# Designing a minibinder for an Acidobacteriota glyoxalase-family protein

The target was the glyoxalase/fosfomycin resistance/dioxygenase domain-containing protein from an Acidobacteriota bacterium.

Target sequence: MQNLIEGLLKHFDSGTLTRRELMQGLALLAAGSATAAPAETTLQGVSINHVSILSSDIQRSGDWYTKMFNLSRLSTKEENNYMVGLGKSHLSIHPVPKGKTPGTIDHFCIGLDKFNESAVIAELKRRGANPDGLHVKDPDGLRVQLNSIDGHA

Starting binder sequence: QDDDYYTEREIRDRKGIKNIFRFLRILKSFINDDADELTDTDIDNLILIFKFLRRLLKNEKKISISKEDLKILRIQLREIRKAIKELRKKLKKR

Folding the sequences together gives this model.
């Protein structure tokens, strides 16, 4: 939005737009904003949505966590991950891909306040985080995902 | 230089605020200098722009804006609303 306003002002400064045409352009942006404007975000982190671990046997690992800590599975048996509920968060247990080590953390997910996927991706790009969908890397290359605060959805 | 690293968002927000102030000055000039040449369409467009700017200021907690700048912007928006109302009265008399 601010980039579009700046663009119109630049064309006005160069003489490409008259004062009336500048107002018409801003009114068009305002009308589009009222009907189709995307949400904005501050990327306000408030929780851990989940932690994803790599396991050599996801059924064995998931059953261990659920039995040991009196937790419940959130995913179905048909899913190729074993999600274990943990308050409003979850532990996600994935099969180890070729060339990776079982018993390690693959990534974790930060739960954001007022989550909107397109706004989050846009803000990550603006901050130079080079997102791949909702995934980024920290300065050491650790994989970080963004999502809402609801780790059971 | 260190400010540039840690204030990228703050620099962007300040630039946006300066553009809004500049836009408000151009808007006031359009209303005041061209008043007798404005059409009903021009006034409808001015109303859309005013509502858009008011919505932007409602989200001020999401942008970095000083209390002084916010006070000035609110005063200027009130003045613009008054000017738009006077324009509409003039056009009804035409």
């Amino acid at each position: 939005m601010q980039n579009l306003i700046e663009g119109l002002l630049k064309h006005f400064d160069s003489g490409t737009l008259t004062r009336r045409e500048l107002m018409q352009g801003l009114a068009l942006l305002a009308a589009g904003s009222a009907t189709a404007a995307p949400a904005e975000t501050t990327l306000q982190g408030v929780s851990i949505n989940h932690v994803s671990i790599l396991s050599s046997d996801i059924q064995r690992s998931g059953d261990w966590y659920t039995k040991m800590f009196n937790l419940s599975r959130l995913s179905t048996k048909e899913e190729n991950n074993y999600m274990v509920g943990l308050g409003k968060s979850h532990l996600s247990i994935h099969p180890v891909p070729k060339g990776k080590t079982p018993g390690t953390i693959d990534h974790f997910c930060i739960g954001l306040d007022k989550f909107n996927e397109s706004a989050v991706i846009a803000e990550l790009k603006r901050r130079g985080a080079n997102p791949d969908g909702l995934h980024v890397k920290d300065p050491d290359g650790l994989r970080v995902q963004l999502n809402s605060i609801d780790g059971h959805a | 230089q260190d400010d540039d690293y840690y204030t990228e968002r703050e620099i962007r927000d300040r630039k946006g605020i300066k553009n809004i102030f500049r836009f408000l000055r151009i808007l006031k000039s359009f209303i005041n200098d061209d008043a007798d040449e404005l059409t009903d369409t021009d006034i409808d467009n001015l109303i859309l722009i005013f509502k858009f700017l008011r919505r932007l200021l409602k989200n001020e907690k999401k942008i970095s804006i000083s209390k002084e700048d916010l006070k000035i912007l609110r005063i200027q928006l009130r003045e613009i609303r008054k000017a738009i109302k006077e324009l509409r009265k003039k056009l009804k008399k035409r």

None of these binders was made or assayed, so every structure and every effect on binding is a prediction.

## Design 1: K58R, K62R, K71R

The binder changes K58R and K62R in helix 2, with K71R in helix 3, were expected to make no difference to binding. Each kept a positive charge while exchanging an amine for a broader guanidinium group. Neither the starting binder nor this design could be placed reliably on the target, so there were no contacts to compare. The starting sequence stayed the current lead.

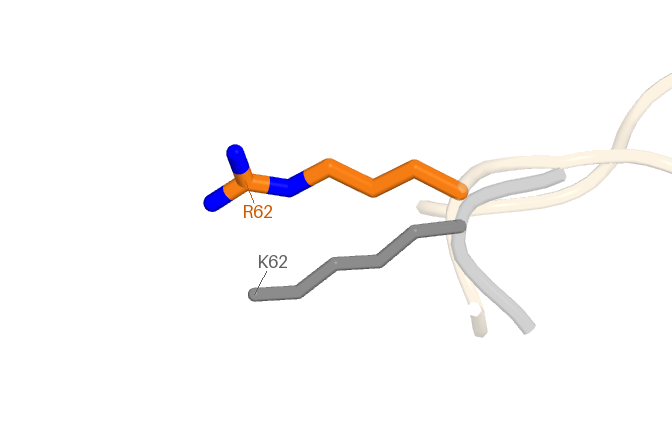
Binder change K62R, with no target residue near enough to draw; close-ups show old side chains in gray, new ones in orange and target residues in blue. These views use one predicted model apiece and draw its polar contacts as dashes; some don't hold up in repeat predictions, and the text doesn't count them.

## Design 2: R9Q, I26V, K62N

Combining R9Q in a binder loop, I26V in helix 1 and K62N in helix 2 was expected neither to help nor to hurt. The design removed two positive charges and shortened a hydrophobic side chain. Its position on the target remained uncertain, and the changes were dropped.

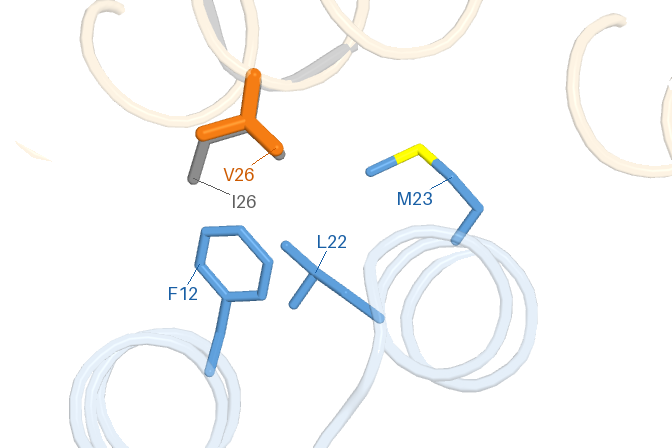
Binder change I26V with target F12, L22 and M23.

## Design 3: F30W, K62R

F30W in binder helix 1, paired with K62R, left predicted binding about where it was. Tryptophan offers more aromatic surface than phenylalanine, but no dependable binding arrangement emerged in which to assess it. The current lead was unchanged.

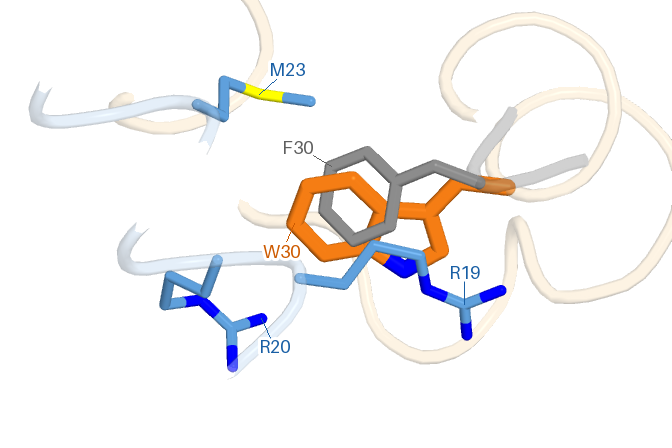
Binder change F30W with target R19, R20 and M23.

## Design 4: S29D, N32L, I49V

With S29D and N32L in binder helix 1 and I49V in helix 2, binding was expected to stay much the same. Adding an acid, making a polar position hydrophobic and trimming an isoleucine still left the complex ill defined. None of the changes was kept.

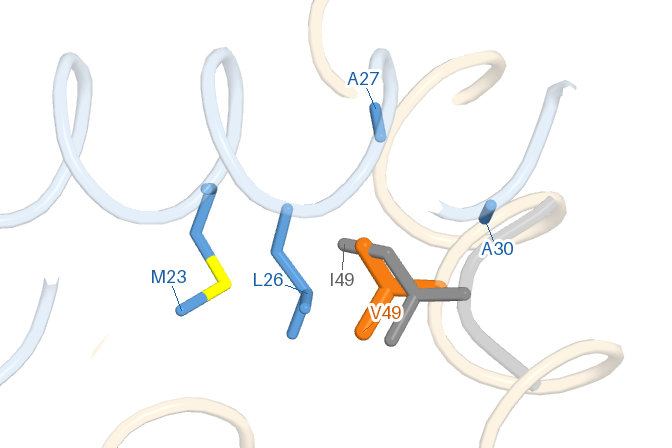
Binder change I49V with target M23, L26, A27 and A30.

## Design 5: R55M, K62R

R55M and K62R, both in binder helix 2, were expected to have no net effect. Methionine retained much of arginine's length without its charge or hydrogen-bond donors. With no trustworthy model of the complex before or after, the result said little about what position 55 needed, and the current lead stood.

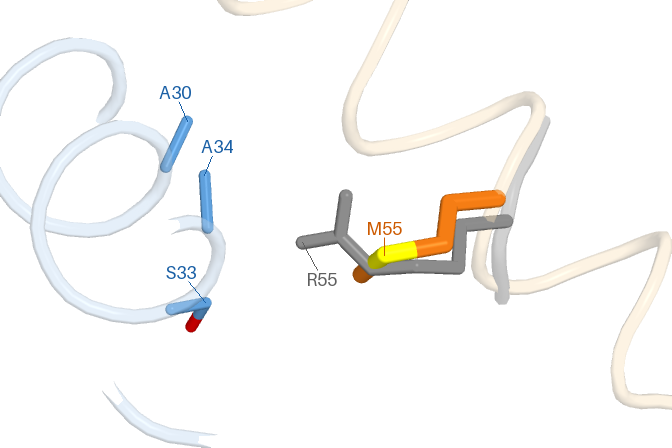
Binder change R55M with target A30, S33 and A34.

## Design 6: K15R, F23Y

The helix 1 changes K15R and F23Y brought no expected gain or loss. Binder position 15 stayed positive, while position 23 kept its bulky ring and acquired a hydroxyl. The binder still had no well-defined place on the target, and both changes were discarded.

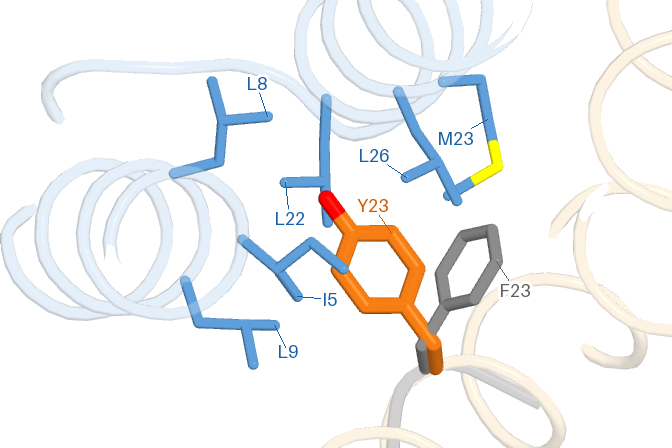
Binder change F23Y with target I5, L8, L9, L22, M23 and L26.

## Design 7: F30M, D33E

For F30M and D33E, also in binder helix 1, the expected effect was neutral. A flexible side chain replaced a ring, and an acid grew by one methylene, without resolving how the proteins met. The starting sequence remained the current lead.

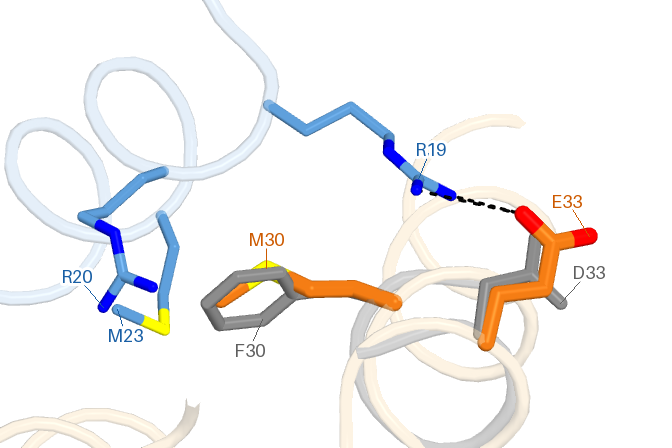
Binder changes F30M and D33E with target R19, R20 and M23.

## Design 8: R22Y, L56M, R74T

Together, R22Y in binder helix 1, L56M in helix 2 and R74T in helix 3 were expected to help. The binder now took up a well-defined position, with its Y22 lying against target L9 and D13 and hydrogen bonding to D13. Tyrosine suits such a boundary between nonpolar and polar surface, since its ring can cover a leucine while its hydroxyl reaches a carboxylate.

Binder M56 and T74 made no consistent contact with the target. Y22 was therefore the likeliest contributor, although it was not tried alone. All three changes were carried forward in the new current lead.

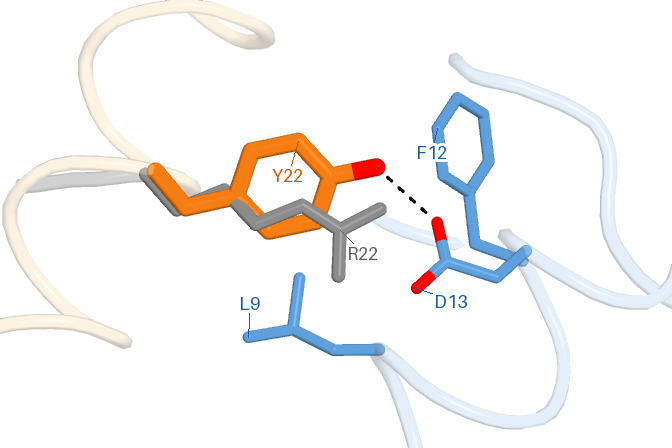
Binder change R22Y with target L9, F12 and D13.

## Design 9: D4E, G16A, D42Y

D4E in a binder loop, G16A in helix 1 and D42Y in helix 2 were together expected to hurt. In the current lead, binder D42 rested against target R20 and formed a salt bridge with it. Binder G16 only grazed target Q2, and D4 had no regular partner.

After the changes, the binder could no longer be placed reliably. Tyrosine cannot supply the negative charge that pairs with arginine, so losing the salt bridge was a plausible cause, though not an isolated one. The design was set aside.

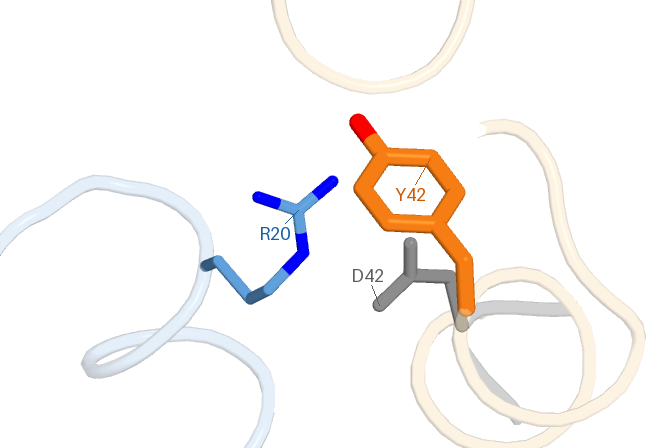
Binder change D42Y with target R20, the variant overlaid on the earlier complex.

## Design 10: L48Q, N59L, I65K

Binding was expected to suffer from L48Q and N59L in binder helix 2 combined with I65K in a loop. The complex again became uncertain. Of the original residues, only binder L48 had consistently touched the target, at A27. An alanine methyl group offers nothing to glutamine's polar amide, which may explain the loss, although the other changes could have disturbed the binder's fold. Design 8 stayed the current lead.

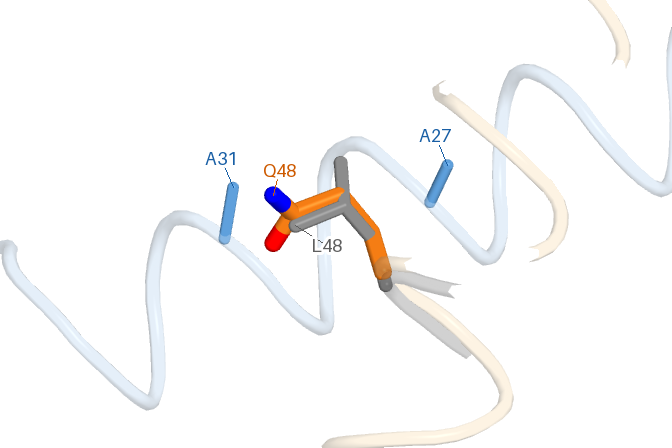
Binder change L48Q with target A27 and A31.

## Design 11: D2N, G16A, S29D, E60L

This design combined D2N in a binder loop, G16A and S29D in helix 1, and E60L in helix 2, and was expected to bind about as well as the current lead. Binder S29 had hydrogen bonded to target R19, whereas D29 only brushed it despite the complementary charge. Binder A16, like the glycine, scarcely reached target Q2, and positions 2 and 60 stayed out of the interface.

The binder also shifted. Its R12 gained a salt bridge to target E117, and its F23 and F52 met target I5. In exchange, binder K15 lost its salt bridge to target E6, while binder F23 and D42 lost their packing against target M23 and R20, respectively. These trades may have cancelled out, and the changes were not kept.

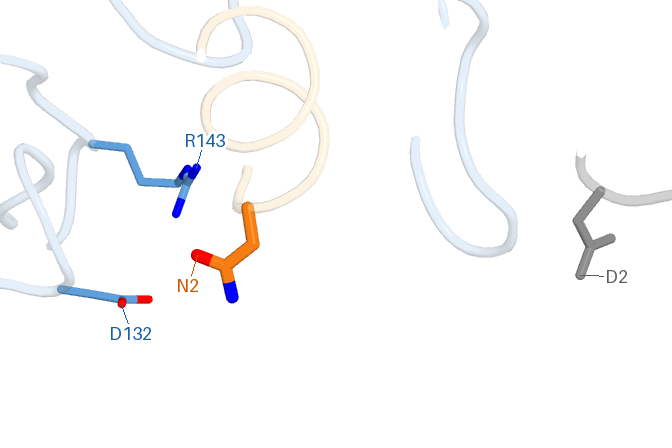
Binder change D2N with target D132 and R143.

## Design 12: Y5F, E37F, N45S, K58R

Y5F in a binder loop, E37F in helix 1, and N45S and K58R in helix 2 were expected to hurt as a set. Beforehand, binder Y5 had lain against target H94, binder N45 had met target A27, and binder E37 had just reached target R20. Binder K58 had no lasting contact.

The design had no dependable position on the target. Removing an acid near R20 or shortening the side chain facing A27 could each have contributed, but their effects could not be separated. The current lead was retained.

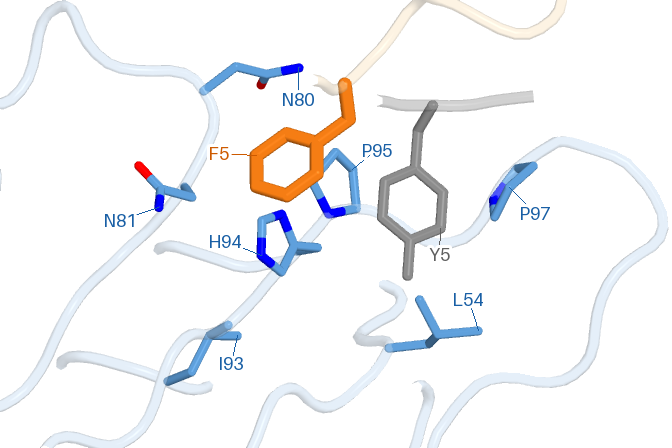
Binder change Y5F with target L54, N80, N81, I93, H94, P95 and P97, the variant overlaid on the earlier complex.

## Design 13: Y5F, T74K, K90R

Y5F, this time with T74K and K90R in binder helix 3, was expected to leave binding essentially unaltered. The binder moved, and its F5 did not keep the tyrosine's contact with target H94. Positions 74 and 90 had no regular target partner before or after. The result suggested that the H94 contact was dispensable and that Y5F alone had not caused the loss in design 12. Design 8 continued as the current lead.

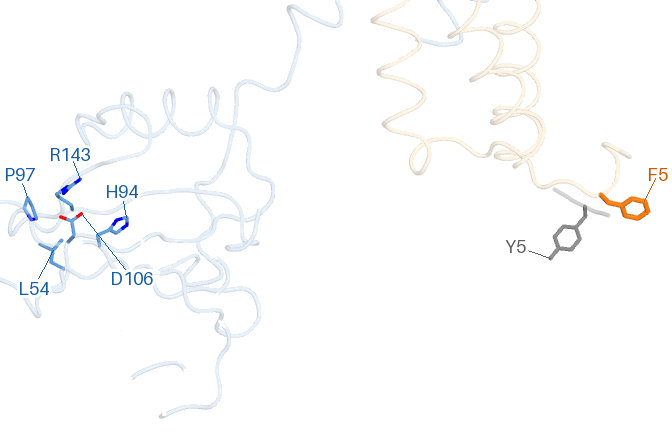
Binder change Y5F with target L54, H94, P97, D106 and R143.

## Design 14: K15R, F23I

K15R and F23I in binder helix 1 were expected to help greatly. Binder R15 preserved the lysine's salt bridge to target E6 and added a hydrogen bond to target N3, as arginine's several donors allow. Binder F23 had touched target L9, L22, M23 and L26, whereas the smaller I23 touched only L26.

The binder settled differently, and its N19 gave up contact with target L9 to rest against I5 and hydrogen bond to Q2 and E6. Removing the bulky ring may have let helix 1 seat better against the start of the target chain. K15R had made no difference in design 6, but that binder lacked Y22 and kept a ring at position 23, so the credit could not be divided. Both changes entered the new current lead.

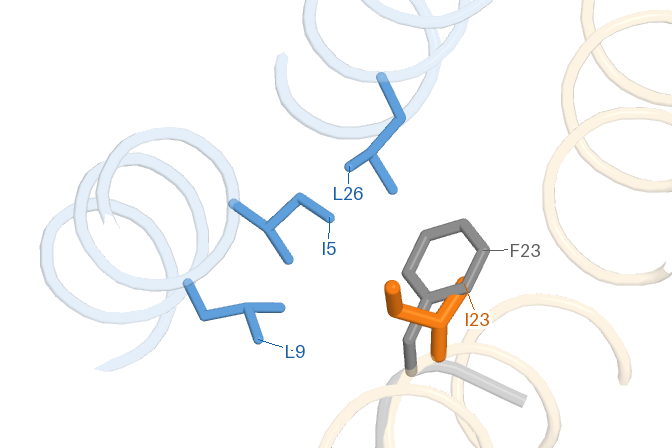
Binder change F23I with target I5, L9 and L26.

## Design 15: N45F, R55Y, I63V

Three changes in binder helix 2, N45F, R55Y and I63V, were expected to hurt. Binder R55 had hydrogen bonded to target S33 and the backbone of A30, while Y55 made no persistent contact. Binder F45 kept the asparagine's contact with target A27 and also reached Q24. As the binder shifted, its L46 met target M23, and position 63 remained uninvolved.

The added packing apparently failed to make up for the lost hydrogen bonds, although the larger ring at position 45 might itself have been a poor fit. Design 14 remained the current lead.

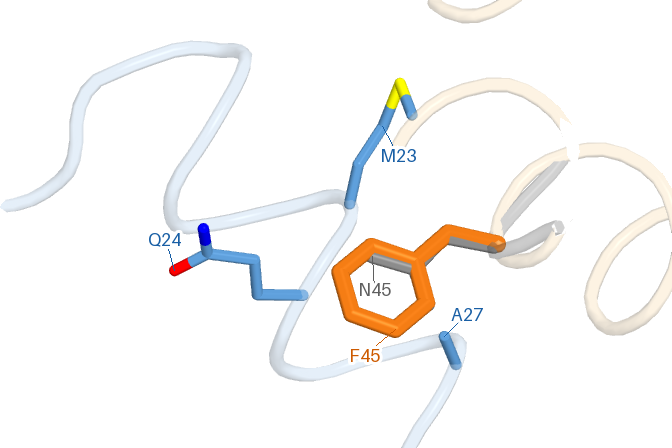
Binder change N45F with target M23, Q24 and A27.

## Design 16: G16P, K58R

G16P in binder helix 1, together with K58R, was expected to help. Where binder G16 had only skimmed target Q2, the proline ring sat against it, and the binder adjusted its position. Proline also restricts the backbone, which may have steadied this part of the interface in a way alanine had not.

Binder position 58 made no regular target contact with either side chain, so proline was the more plausible contributor. Both changes were kept, and this design became the current lead.

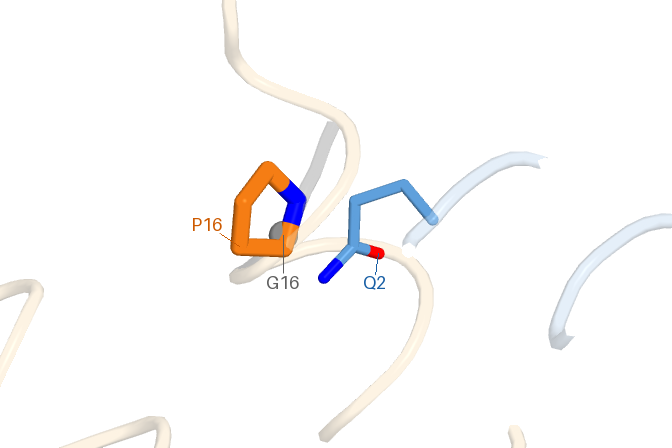
Binder change G16P with target Q2.

## Design 17: D33E, K62R

No appreciable effect was expected from D33E in binder helix 1 with K62R in helix 2. The binder shifted, but its E33 formed a salt bridge to target R19 just as D33 had, suggesting that charge mattered more than length here. Binder position 62 stayed clear of the target. Neither change was adopted.

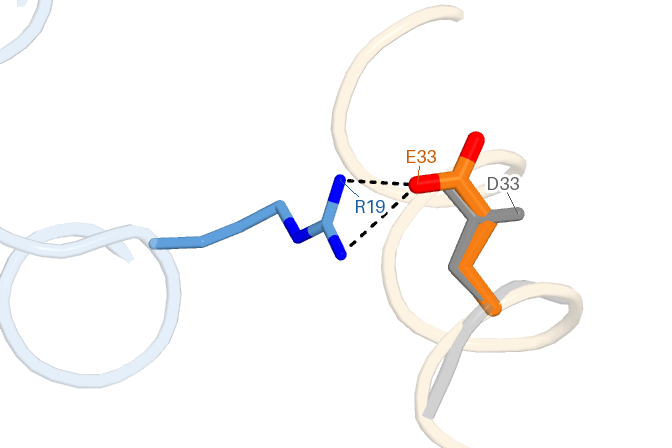
Binder change D33E with target R19.

## Design 18: L27I, F30W, N59D, K71R

L27I and F30W in binder helix 1, N59D in helix 2 and K71R in helix 3 were jointly expected to help. Binder I27 touched target M23 as the leucine had, and binder W30 retained the phenylalanine's contacts with target R19, R20 and M23. Positions 59 and 71 had no consistent partners.

Because the partners were the same, the contacts did not explain the gain. The larger indole may have covered the arginine and methionine side chains better, an advantage that could have gone unseen in design 3, where the binder had no settled position. All four changes were carried forward.

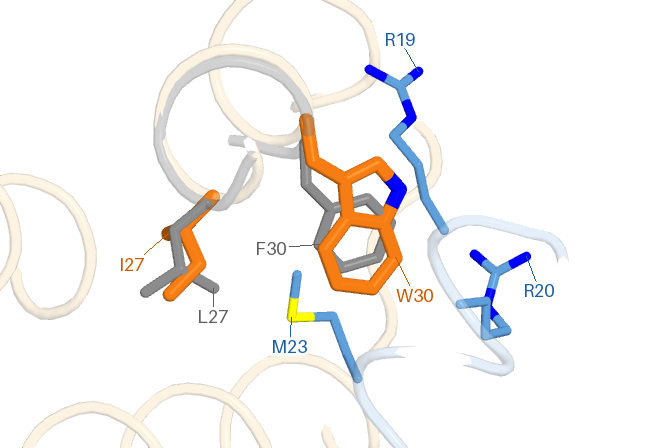
Binder changes F30W and L27I with target R19, R20 and M23.

## What the predictions favored

Design 18 was the best overall, with a confidently modelled interface and far better predicted binding than the starting sequence.

Final binder sequence: QDDDYYTEREIRDRRPIKNIFYILRIIKSWINDDADELTDTDIDNLILIFKFLRRMLRDEKKISISKEDLRILTIQLREIRKAIKELRKKLKKR

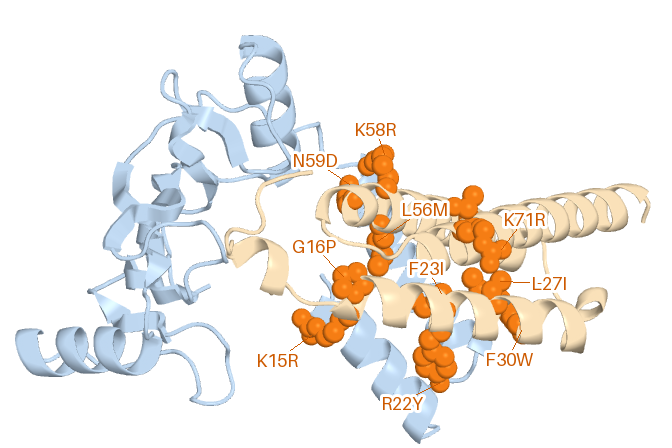
The final complex, with the target in pale blue, the binder in pale orange and side chains that differ from the start as orange spheres.

The predictions favored laying binder helices 1 and 2 against the target's helical N-terminal region, with a hydrophobic center. Binder I23, I26, I27 and I49 covered a patch formed by target F12, L22, M23, L26 and A27. Binder L48 and N45 also met target A27, while F52 reached target M1, I5 and A30, and M56 now touched I5. The better designs had a compact aliphatic residue at position 23 and a large aromatic one at position 30, over target R19, R20 and M23.

Around that center, the favored side chains matched the target's polar groups. Binder R15 engaged target N3 and E6, binder P16 and N19 met target Q2, and binder Y22 spanned target L9 and D13. Target R19 took a hydrogen bond from binder S29 and salt bridges from D33 and D34, with glutamate also tolerated at 33. Target R20 paired with binder D42, and binder R55 hydrogen bonded to the backbone of target A30.

The predictions argued against replacing the acids near target R20 with aromatic residues, making binder position 48 polar, markedly shrinking or enlarging N45, or giving up R55. Each warning came from a design with several changes, so none was established alone. Extra contacts did not guarantee better predicted binding: the favored binder combined a fitted hydrophobic center with complementary charges and hydrogen bonds at its edges.